The binder covered a surface of bovine alpha-tubulin N-acetyltransferase 1 formed mainly by strands and neighbouring loops, where aromatic and aliphatic side chains lay among charged residues and accessible backbone groups. All structures were computed rather than measured, so every effect on binding is a prediction.

Target sequence: MEFPFDVDALLPERITVLDQHLRPPARRPGTTTPARVDLQQQIMTIVDELGKASAKAQHLPAPITSASRMQSNRHVMYILKDTSARPAGKGAIVGFLKVGYKKLFVLDDREAHNEVEPLCILDFYIHESLQRHGHGRELFQHMLQKERVEPHQLAIDRPSQKLLKFLNKHYNLETTVPQVNNFVIFEGFFAHQHPPARKLPPKRAEGDIKPYSSSDRESGLPQGW

Starting 64-residue minibinder: GPLTPRELQSVMFKAISAIIFRSDTREEALAAFRREHPDHFDAFRRMFDINWDNLGPEGRYRRI

This is the structural model for those sequences.
């Protein structure tokens, strides 16, 4: 995906991490910002165009990712830049992975309801021409390291069969009991014997239209039966 | 007879989910929840809010 501005100057790194503030990354040393350029508006344009492309690829009635949705939620967006040489010299974007913590009620294998707050995969898009080149794995692996979570601790919002096969192949994830909500969890999700990787709790004020605030991490105990 | 806290949670999860599935708006669902379960409305409001986000009309149109 190409843009009418210099993506390489705007996004110096191969993977850019954005939160609700949509702050432009620090530019490379010796790089000047052209006068009257709104770098945050360029970031917002990238986010909106990636969200539209993702919705179109998934046949959704509207984008679930946009600059305004990033600003009103506590999601994190990982953007992968194409670093291969291009004649135009402005760079291009390969795709993105969007994650966030959500409060869920999930069934365990004893059909008991558990209130949990896992890191969720919320949106995932790789440009059609660049699929099957390992880019999805690169984004996913970077996200796991940055978020400090194990793959089995994730919940996935309505994963495609293609995504489930990818996760099984690269991370040995197996689906478990079907959920009433639209999320999928994996074997080992309720594992407690060793501390899992850290996860970031929601930090947004209640005015973010977040529907819930509770966390299952307060129990800290094995789930009762 | 009285339910244990765990049994009550399971009963309320199912009742709230059913209300949400038959409702077009959050306001409609919330009003139905208050009307049908007045004694549990305050205690299970958080469960309602979580389930609305995950099972409501916008949640149903998320990525597959």
């Amino acid at each position: 995906m190409e843009f009418p501005f210099d993506v390489d100057a705007l996004l110096p790194e191969r993977i850019t991490v954005l939160d609700q503030h949509l702050r432009p990354p620090a530019r490379r040393p010796g790089t000047t910002t052209p006068a009257r350029v709104d770098l945050q508006q360029q970031i917002m344009t990238i986010v909106d165009e990636l969200g539209k492309a993702s919705a179109k690829a998934q046949h959704l009635p509207a984008p679930i990712t946009s600059a305004s949705r990033m600003q009103s939620n506590r999601h994190v967006m990982y953007i992968l830049k194409d670093t291969s040489a291009r004649p135009a010299g402005k760079g291009a974007i390969v795709g993105f992975l969007k994650v966030g913590y959500k409060k869920l009620f999930v069934l365990d294998d004893r059909e008991a309801h558990n209130e949990v707050e896992p890191l969720c995969i919320l949106d995932f898009y790789i440009h059609e021409s660049l699929q099957r080149h390992g880019h999805g794995r690169e984004l996913f692996q970077h996200m796991l390291q940055k978020e400090r979570v194990e793959p089995h601790q994730l919940a996935i919002d309505r994963p495609s069969q293609k995504l489930l096969k990818f996760l099984n192949k690269h991370y040995n994830l197996e689906t478990t009991v079907p959920q009433v909500n639209n999320f999928v969890i994996f074997e080992g999700f309720f594992a407690h014997q060793h501390p899992p990787a850290r996860k970031l709790p929601p930090k947004r004020a209640e005015g973010d239209i977040k529907p819930y605030s509770s966390s299952d991490r307060e129990s800290g105990l094995p789930q009762g039966w | 007879g009285p339910l244990t806290p765990r049994e009550l949670q399971s009963v309320m999860f199912k009742a709230i989910s059913a209300i949400i599935f038959r409702s077009d708006t959050r306001e409609e669902a919330l009003a139905a929840f208050r009307r049908e379960h007045p004694d549990h409305f305050d205690a299970f409001r958080r469960m309602f809010d979580i389930n609305w986000d995950n099972l409501g009309p916008e949640g149903r149109y998320r990525r597959i």

Initially, binder F13 in helix 1 and M47 and I50 in helix 3 gathered around target F105, while binder L55 lay against target V180 and N181. Each mutant was made from, and compared with, the best design so far, called the parent.

## Mutant 1

The R46→G, G59→Q variant's affinity probably stayed level with the parent's. Glycine removed a salt bridge from helix 3 to target E115, while the backbone of Q59 in helix 4 gained a hydrogen bond to target R158. Loss and gain may have cancelled, although the binder also shifted.

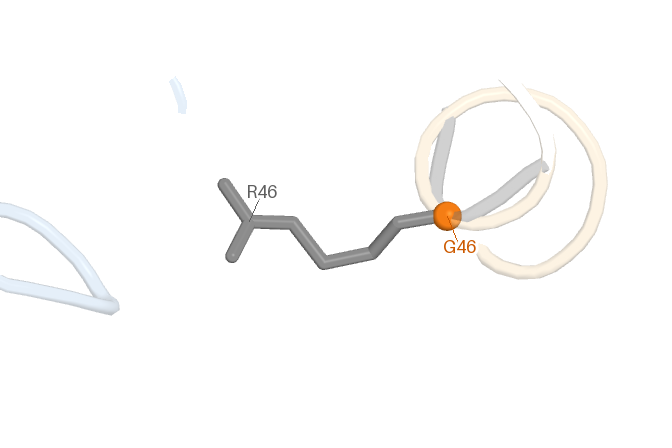
R46→G with the parent overlaid on the new pose, old residue gray and new orange, and no target residue (otherwise blue) near enough to draw. Each close-up shows one of several predicted models, with close polar atoms joined by dashes; the text goes by what most predictions agree on, which may be fewer bonds.

## Mutant 2

The M47→I, G59→Y, Y61→W variant was expected to bind as well as the parent. I47 kept the contact with target F105. In helix 4, W61 exchanged target P61 for L60, I64, L122 and D157, and both new aromatic residues made backbone hydrogen bonds to target R158. The added contacts brought no evident benefit.

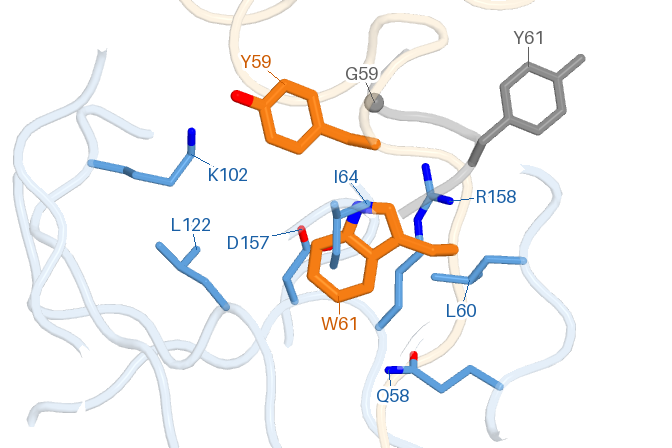
Y61→W and G59→Y among target Q58, L60, I64, K102, L122, D157 and R158.

## Mutant 3

I50→M and I64→F likely made a far poorer binder than the parent. Binder I50 had rested on target K103, L104, F105 and E115, whereas the binder's terminal I64 only grazed the surface. The mutant could not be placed reliably. Losing a well-seated branched side chain was a plausible but unisolated cause.

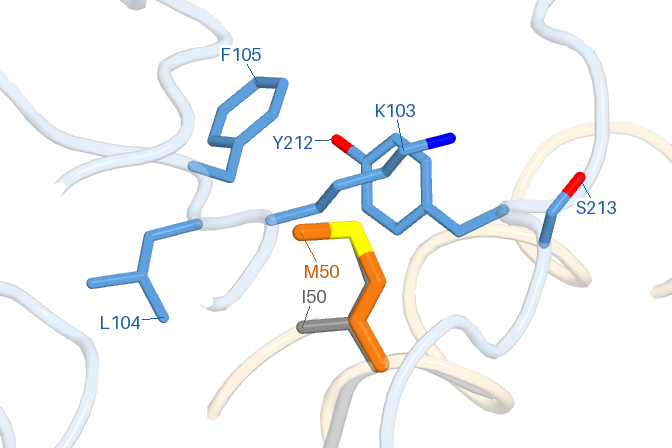
I50→M, parent overlaid, with target K103, L104, F105, Y212 and S213.

## Mutant 4

When the binder took on G59→A, the predicted result was improved binding. Glycine had made no lasting contact, but the alanine backbone hydrogen-bonded to target R158, and binder F21 reached target V180. Alanine may have steadied helix 4, since the same bond had accompanied no gain in mutants 1 and 2. This became the parent.

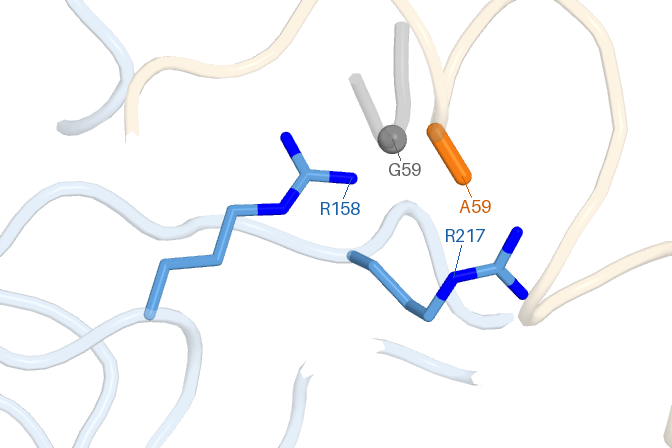
G59→A beside target R158 and R217.

## Mutant 5

The R46→N variant's affinity probably matched the parent's. Asparagine traded the salt bridge with target E115 for a hydrogen bond and removed a positive charge near target K103. Weaker attraction may have been offset by less repulsion. The parent was retained.

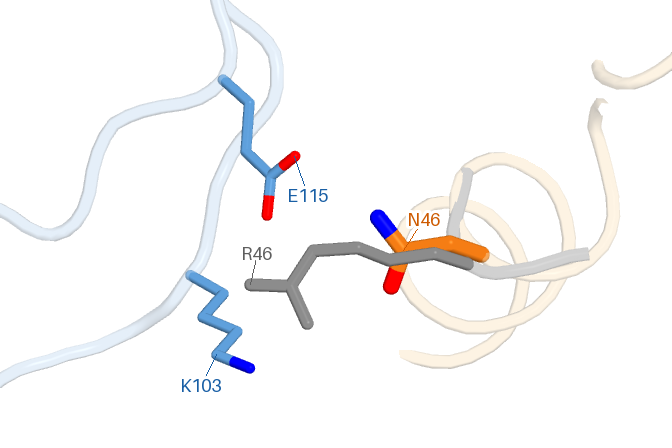
R46→N beside target K103 and E115.

## Mutant 6

The K14→Y, L55→M, I64→Y variant was expected to bind more tightly than the parent. In helix 1, Y14 lay against target H113 and V180, where lysine had made no stable contact. M55 still covered target V180 and N181, and position 64 remained peripheral. The new aromatic packing may have helped, but no replacement was tested alone. All three were carried forward.

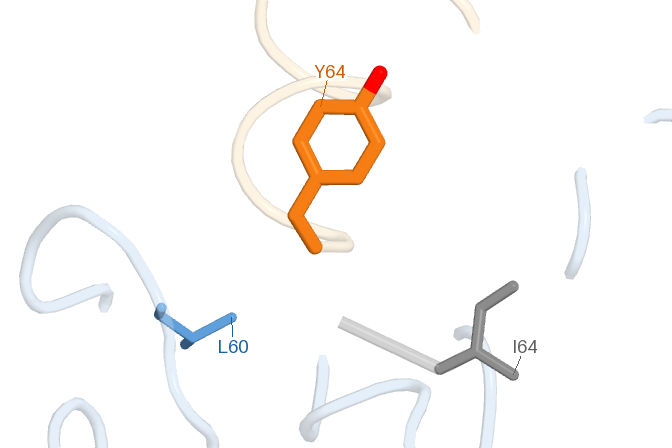
I64→Y, parent overlaid, near target L60.

## Mutant 7

S10→H, F13→N and S17→M in helix 1 likely gave a much poorer binder. N13 kept target V180 but lost F105 and H113. H10 gave up serine's hydrogen bond to target H113 for contacts with K203 and R204, while M17 stayed marginal. The binder shifted, possibly because a small polar residue could not substitute for the phenyl ring.

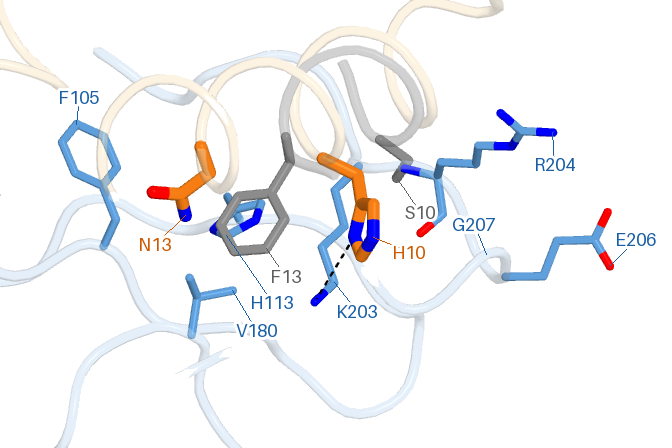
S10→H and F13→N with target F105, H113, V180, K203 and R204.

## Mutant 8

With M47→V and Y61→M, the computed result was a loss of binding. V47 still met target F105, and position 61 still only brushed target P61. The binder moved and its S10 lost a hydrogen bond to target H113, but contacts at the replaced positions did not explain the decline.

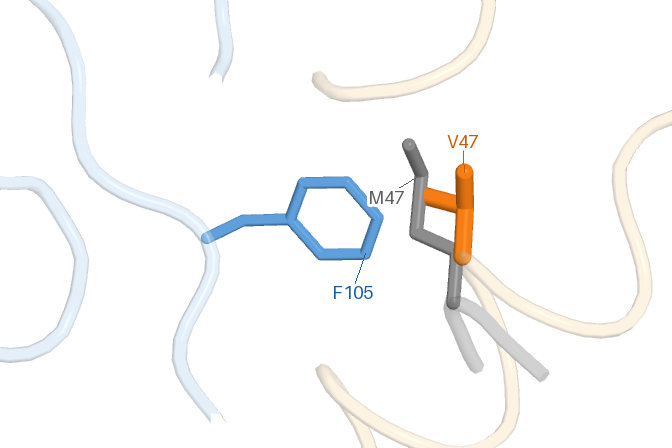
M47→V against target F105.

## Mutant 9

The Y14→H variant's affinity probably sank below the parent's. Histidine only skimmed target H113 and V180, against which tyrosine had packed. This single replacement suggested that the larger ring was useful for spanning the two residues.

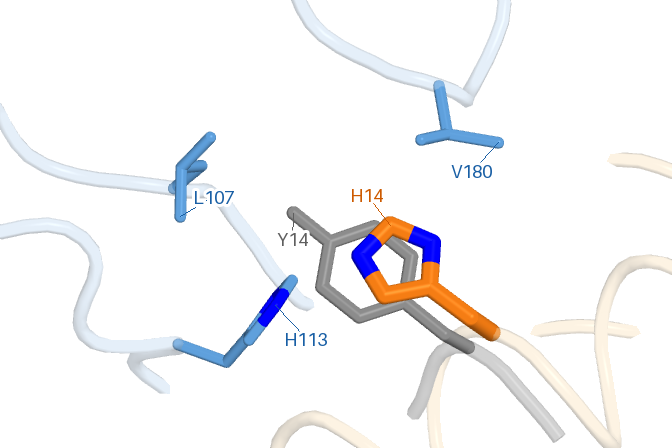
Y14→H near target L107, H113 and V180.

## Mutant 10

The Q9→K variant was expected to bind slightly more tightly than the parent. In helix 1, glutamine had made glancing contact with target F105 and H113, whereas lysine hydrogen-bonded to the H113 backbone, perhaps through its longer reach. The replacement was kept.

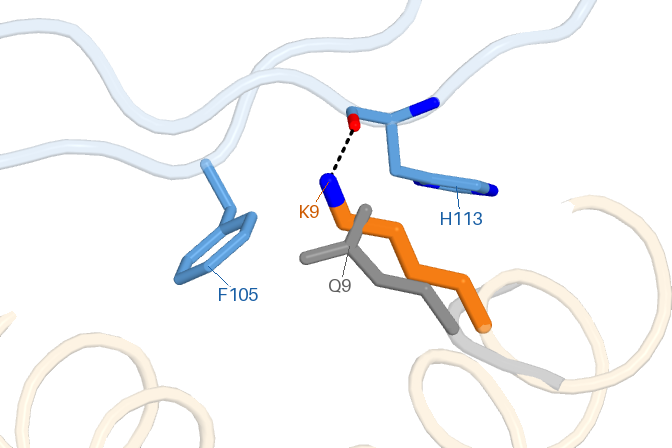
Q9→K near target F105 and H113.

## Mutant 11

R6→Y and R60→Y likely produced a far poorer binder. In helix 1, Y6 left the target R110 backbone for R198. In helix 4, Y60 met target I64, R69 and N73, and binder positions 59 and 60 both lost their backbone hydrogen bonds to target R158. The new aromatic contacts apparently failed to compensate.

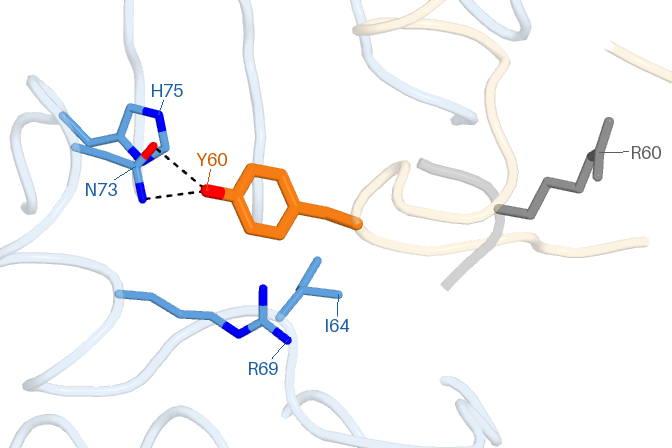
R60→Y, parent overlaid, with target I64, R69, N73 and H75.

## Mutant 12

When the binder took on R6→I, the modelled result was weaker binding. Isoleucine lay against target A112, but its nonpolar side chain could not reproduce arginine's hydrogen bond to the target R110 backbone. That loss, or the accompanying shift of the binder, may have been responsible.

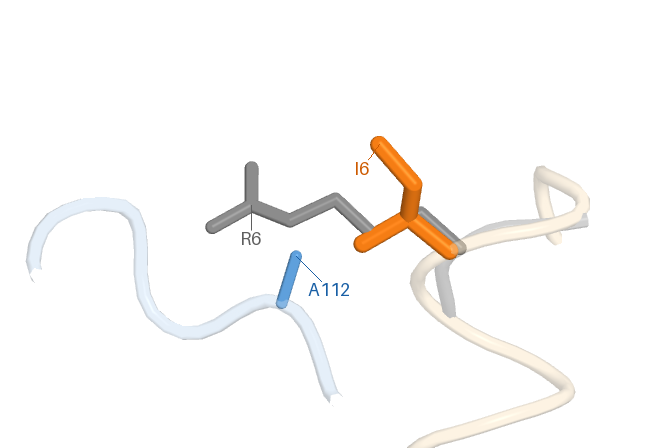
R6→I, parent overlaid, beside target A112.

## Mutant 13

The R6→A, S17→V, Y64→I variant's affinity probably stayed level with the parent's. Positions 6 and 64 lost hydrogen bonds to target R110 and D157, respectively, while V17 took over from binder F21 against target V180. The arginine's bond therefore seemed dispensable in this combination.

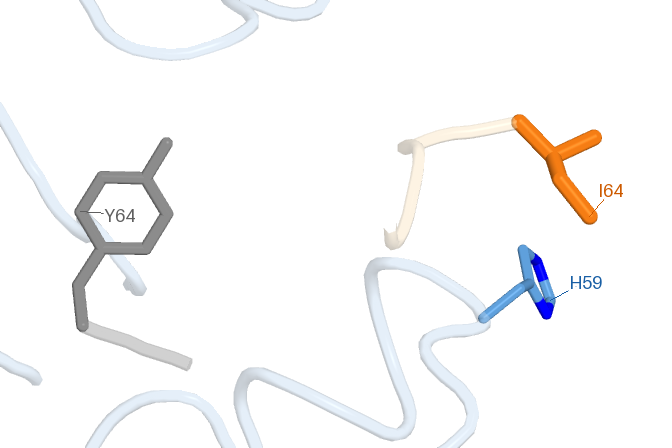
Y64→I, parent overlaid, near target H59.

## Mutant 14

The Y64→S variant was expected to bind as well as the parent. Serine lost tyrosine's hydrogen bond to target D157, while binder E58 gained a salt bridge with target R69. Either the terminal bond contributed little or contacts elsewhere made up for it.

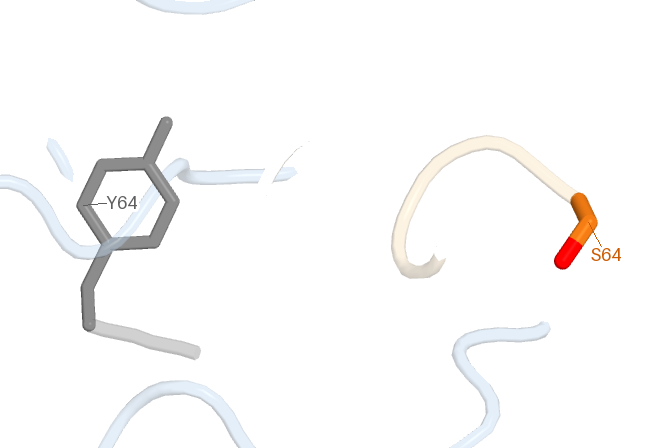
Y64→S, parent overlaid, with no target residue near enough to draw.

## Mutant 15

F13→S alone likely made a far poorer binder. Phenylalanine had bridged target F105, H113 and V180, and without it no dependable binding arrangement emerged. The ring appeared to be a hydrophobic anchor that small, polar serine could not replace, consistent with mutant 7.

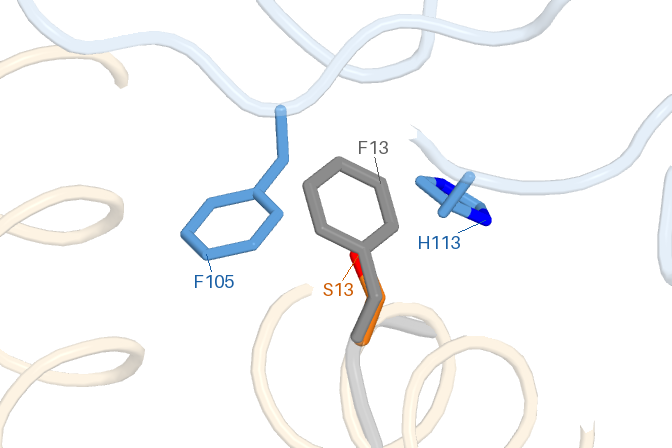
F13→S, parent overlaid, with target F105 and H113.

## Mutant 16

With R46→N and Y61→A, the predicted result was improved binding. N46 again exchanged the salt bridge to target E115 for a hydrogen bond and removed the charge near target K103. Neither residue at binder position 61 made lasting contact. Because R46→N had been neutral earlier, the gain may have depended on Y61→A or the changed parent. Both replacements were kept.

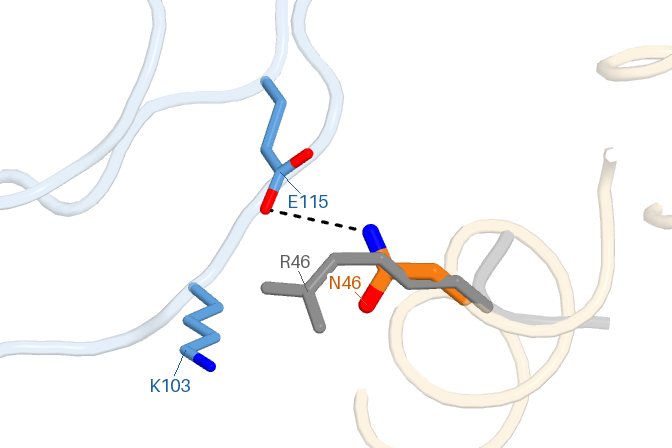
R46→N with target K103 and E115.

## Mutant 17

The F21→T, D53→T, Y64→Q variant's affinity probably fell below the parent's. T21 in helix 1 lost target V180, and Q64 traded a backbone hydrogen bond to target R69 for packing against target P61. Binder R60 also released target R158. New contacts from T53 in helix 3 to target E206 and R217 apparently did not offset these losses.

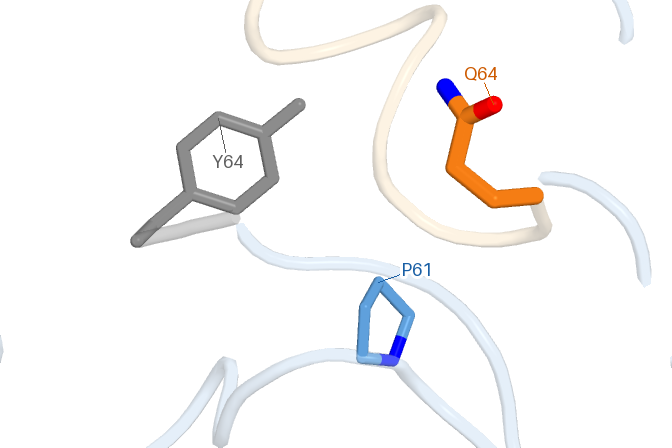
Y64→Q, parent overlaid, beside target P61.

## Mutant 18

The S10→Y, I50→G, A59→W variant was expected to bind far less tightly than the parent. Its placement was too uncertain to assign contacts. Glycine removed the side chain that had covered target K103, L104, F105 and E115 and may have loosened helix 3, although either bulky addition could also have interfered.

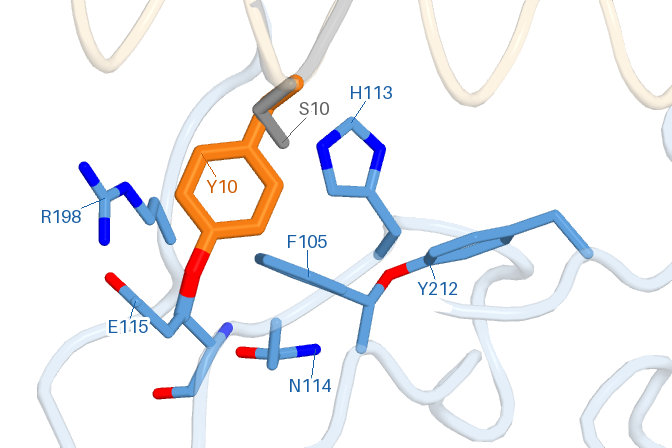
S10→Y, parent overlaid, with target F105, H113, N114, E115, R198 and Y212.

## Mutant 19

R6→K, F13→T and R60→E likely gave a much poorer binder, with no trustworthy position on the target. Binder R6 and R60 had hydrogen-bonded to target R110 and R158, respectively. Given mutant 15, removing the ring from target F105, H113 and V180 may have been sufficient explanation.

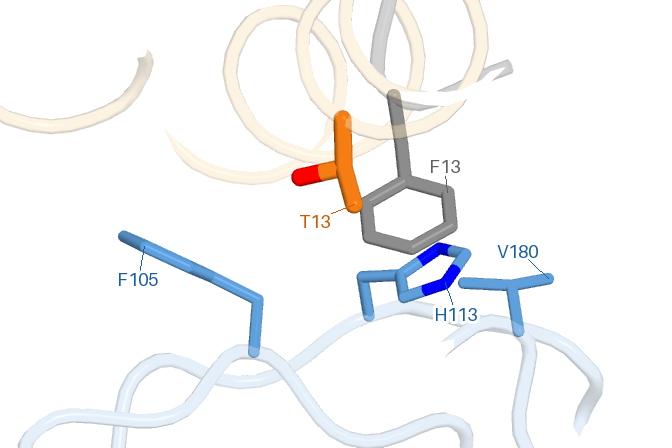
F13→T with target F105, H113 and V180.

## What the predictions favored

Mutant 16 was the best design, carrying Q9→K, K14→Y, R46→N, L55→M, G59→A, Y61→A and I64→Y. Its interface was modelled with confidence, and it was predicted to bind far better than the starting design.

Final sequence: GPLTPRELKSVMFYAISAIIFRSDTREEALAAFRREHPDHFDAFRNMFDINWDNMGPEARARRY

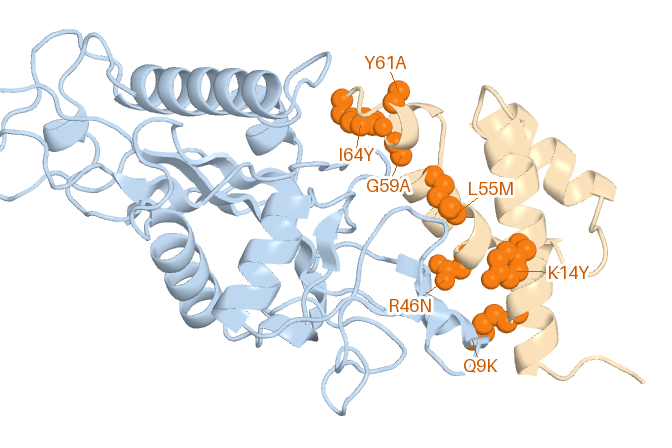
The final complex, target pale blue and binder pale orange, with side chains changed from the start as orange spheres.

The predictions favored hydrophobic cover for target F105, H113 and V180. Binder F13 had the clearest support, with tyrosine preferred over histidine at neighbouring position 14. Binder I50, M47 and F21 also appeared worth keeping, although they were replaced only in combinations.

Around this core, the predictions favored alanine at binder position 59, its backbone bonded to target R158, and slightly favored lysine at 9 beside target H113. Arginine was preferred over isoleucine at 6, while asparagine at 46, facing target E115, accompanied a gain only alongside alanine at 61. Position 64 tolerated a much smaller residue. The models argued against small polar residues at 13 and, less directly, against methionine or glycine at 50 and peripheral contacts gained at the expense of the core or the bonds to target R158.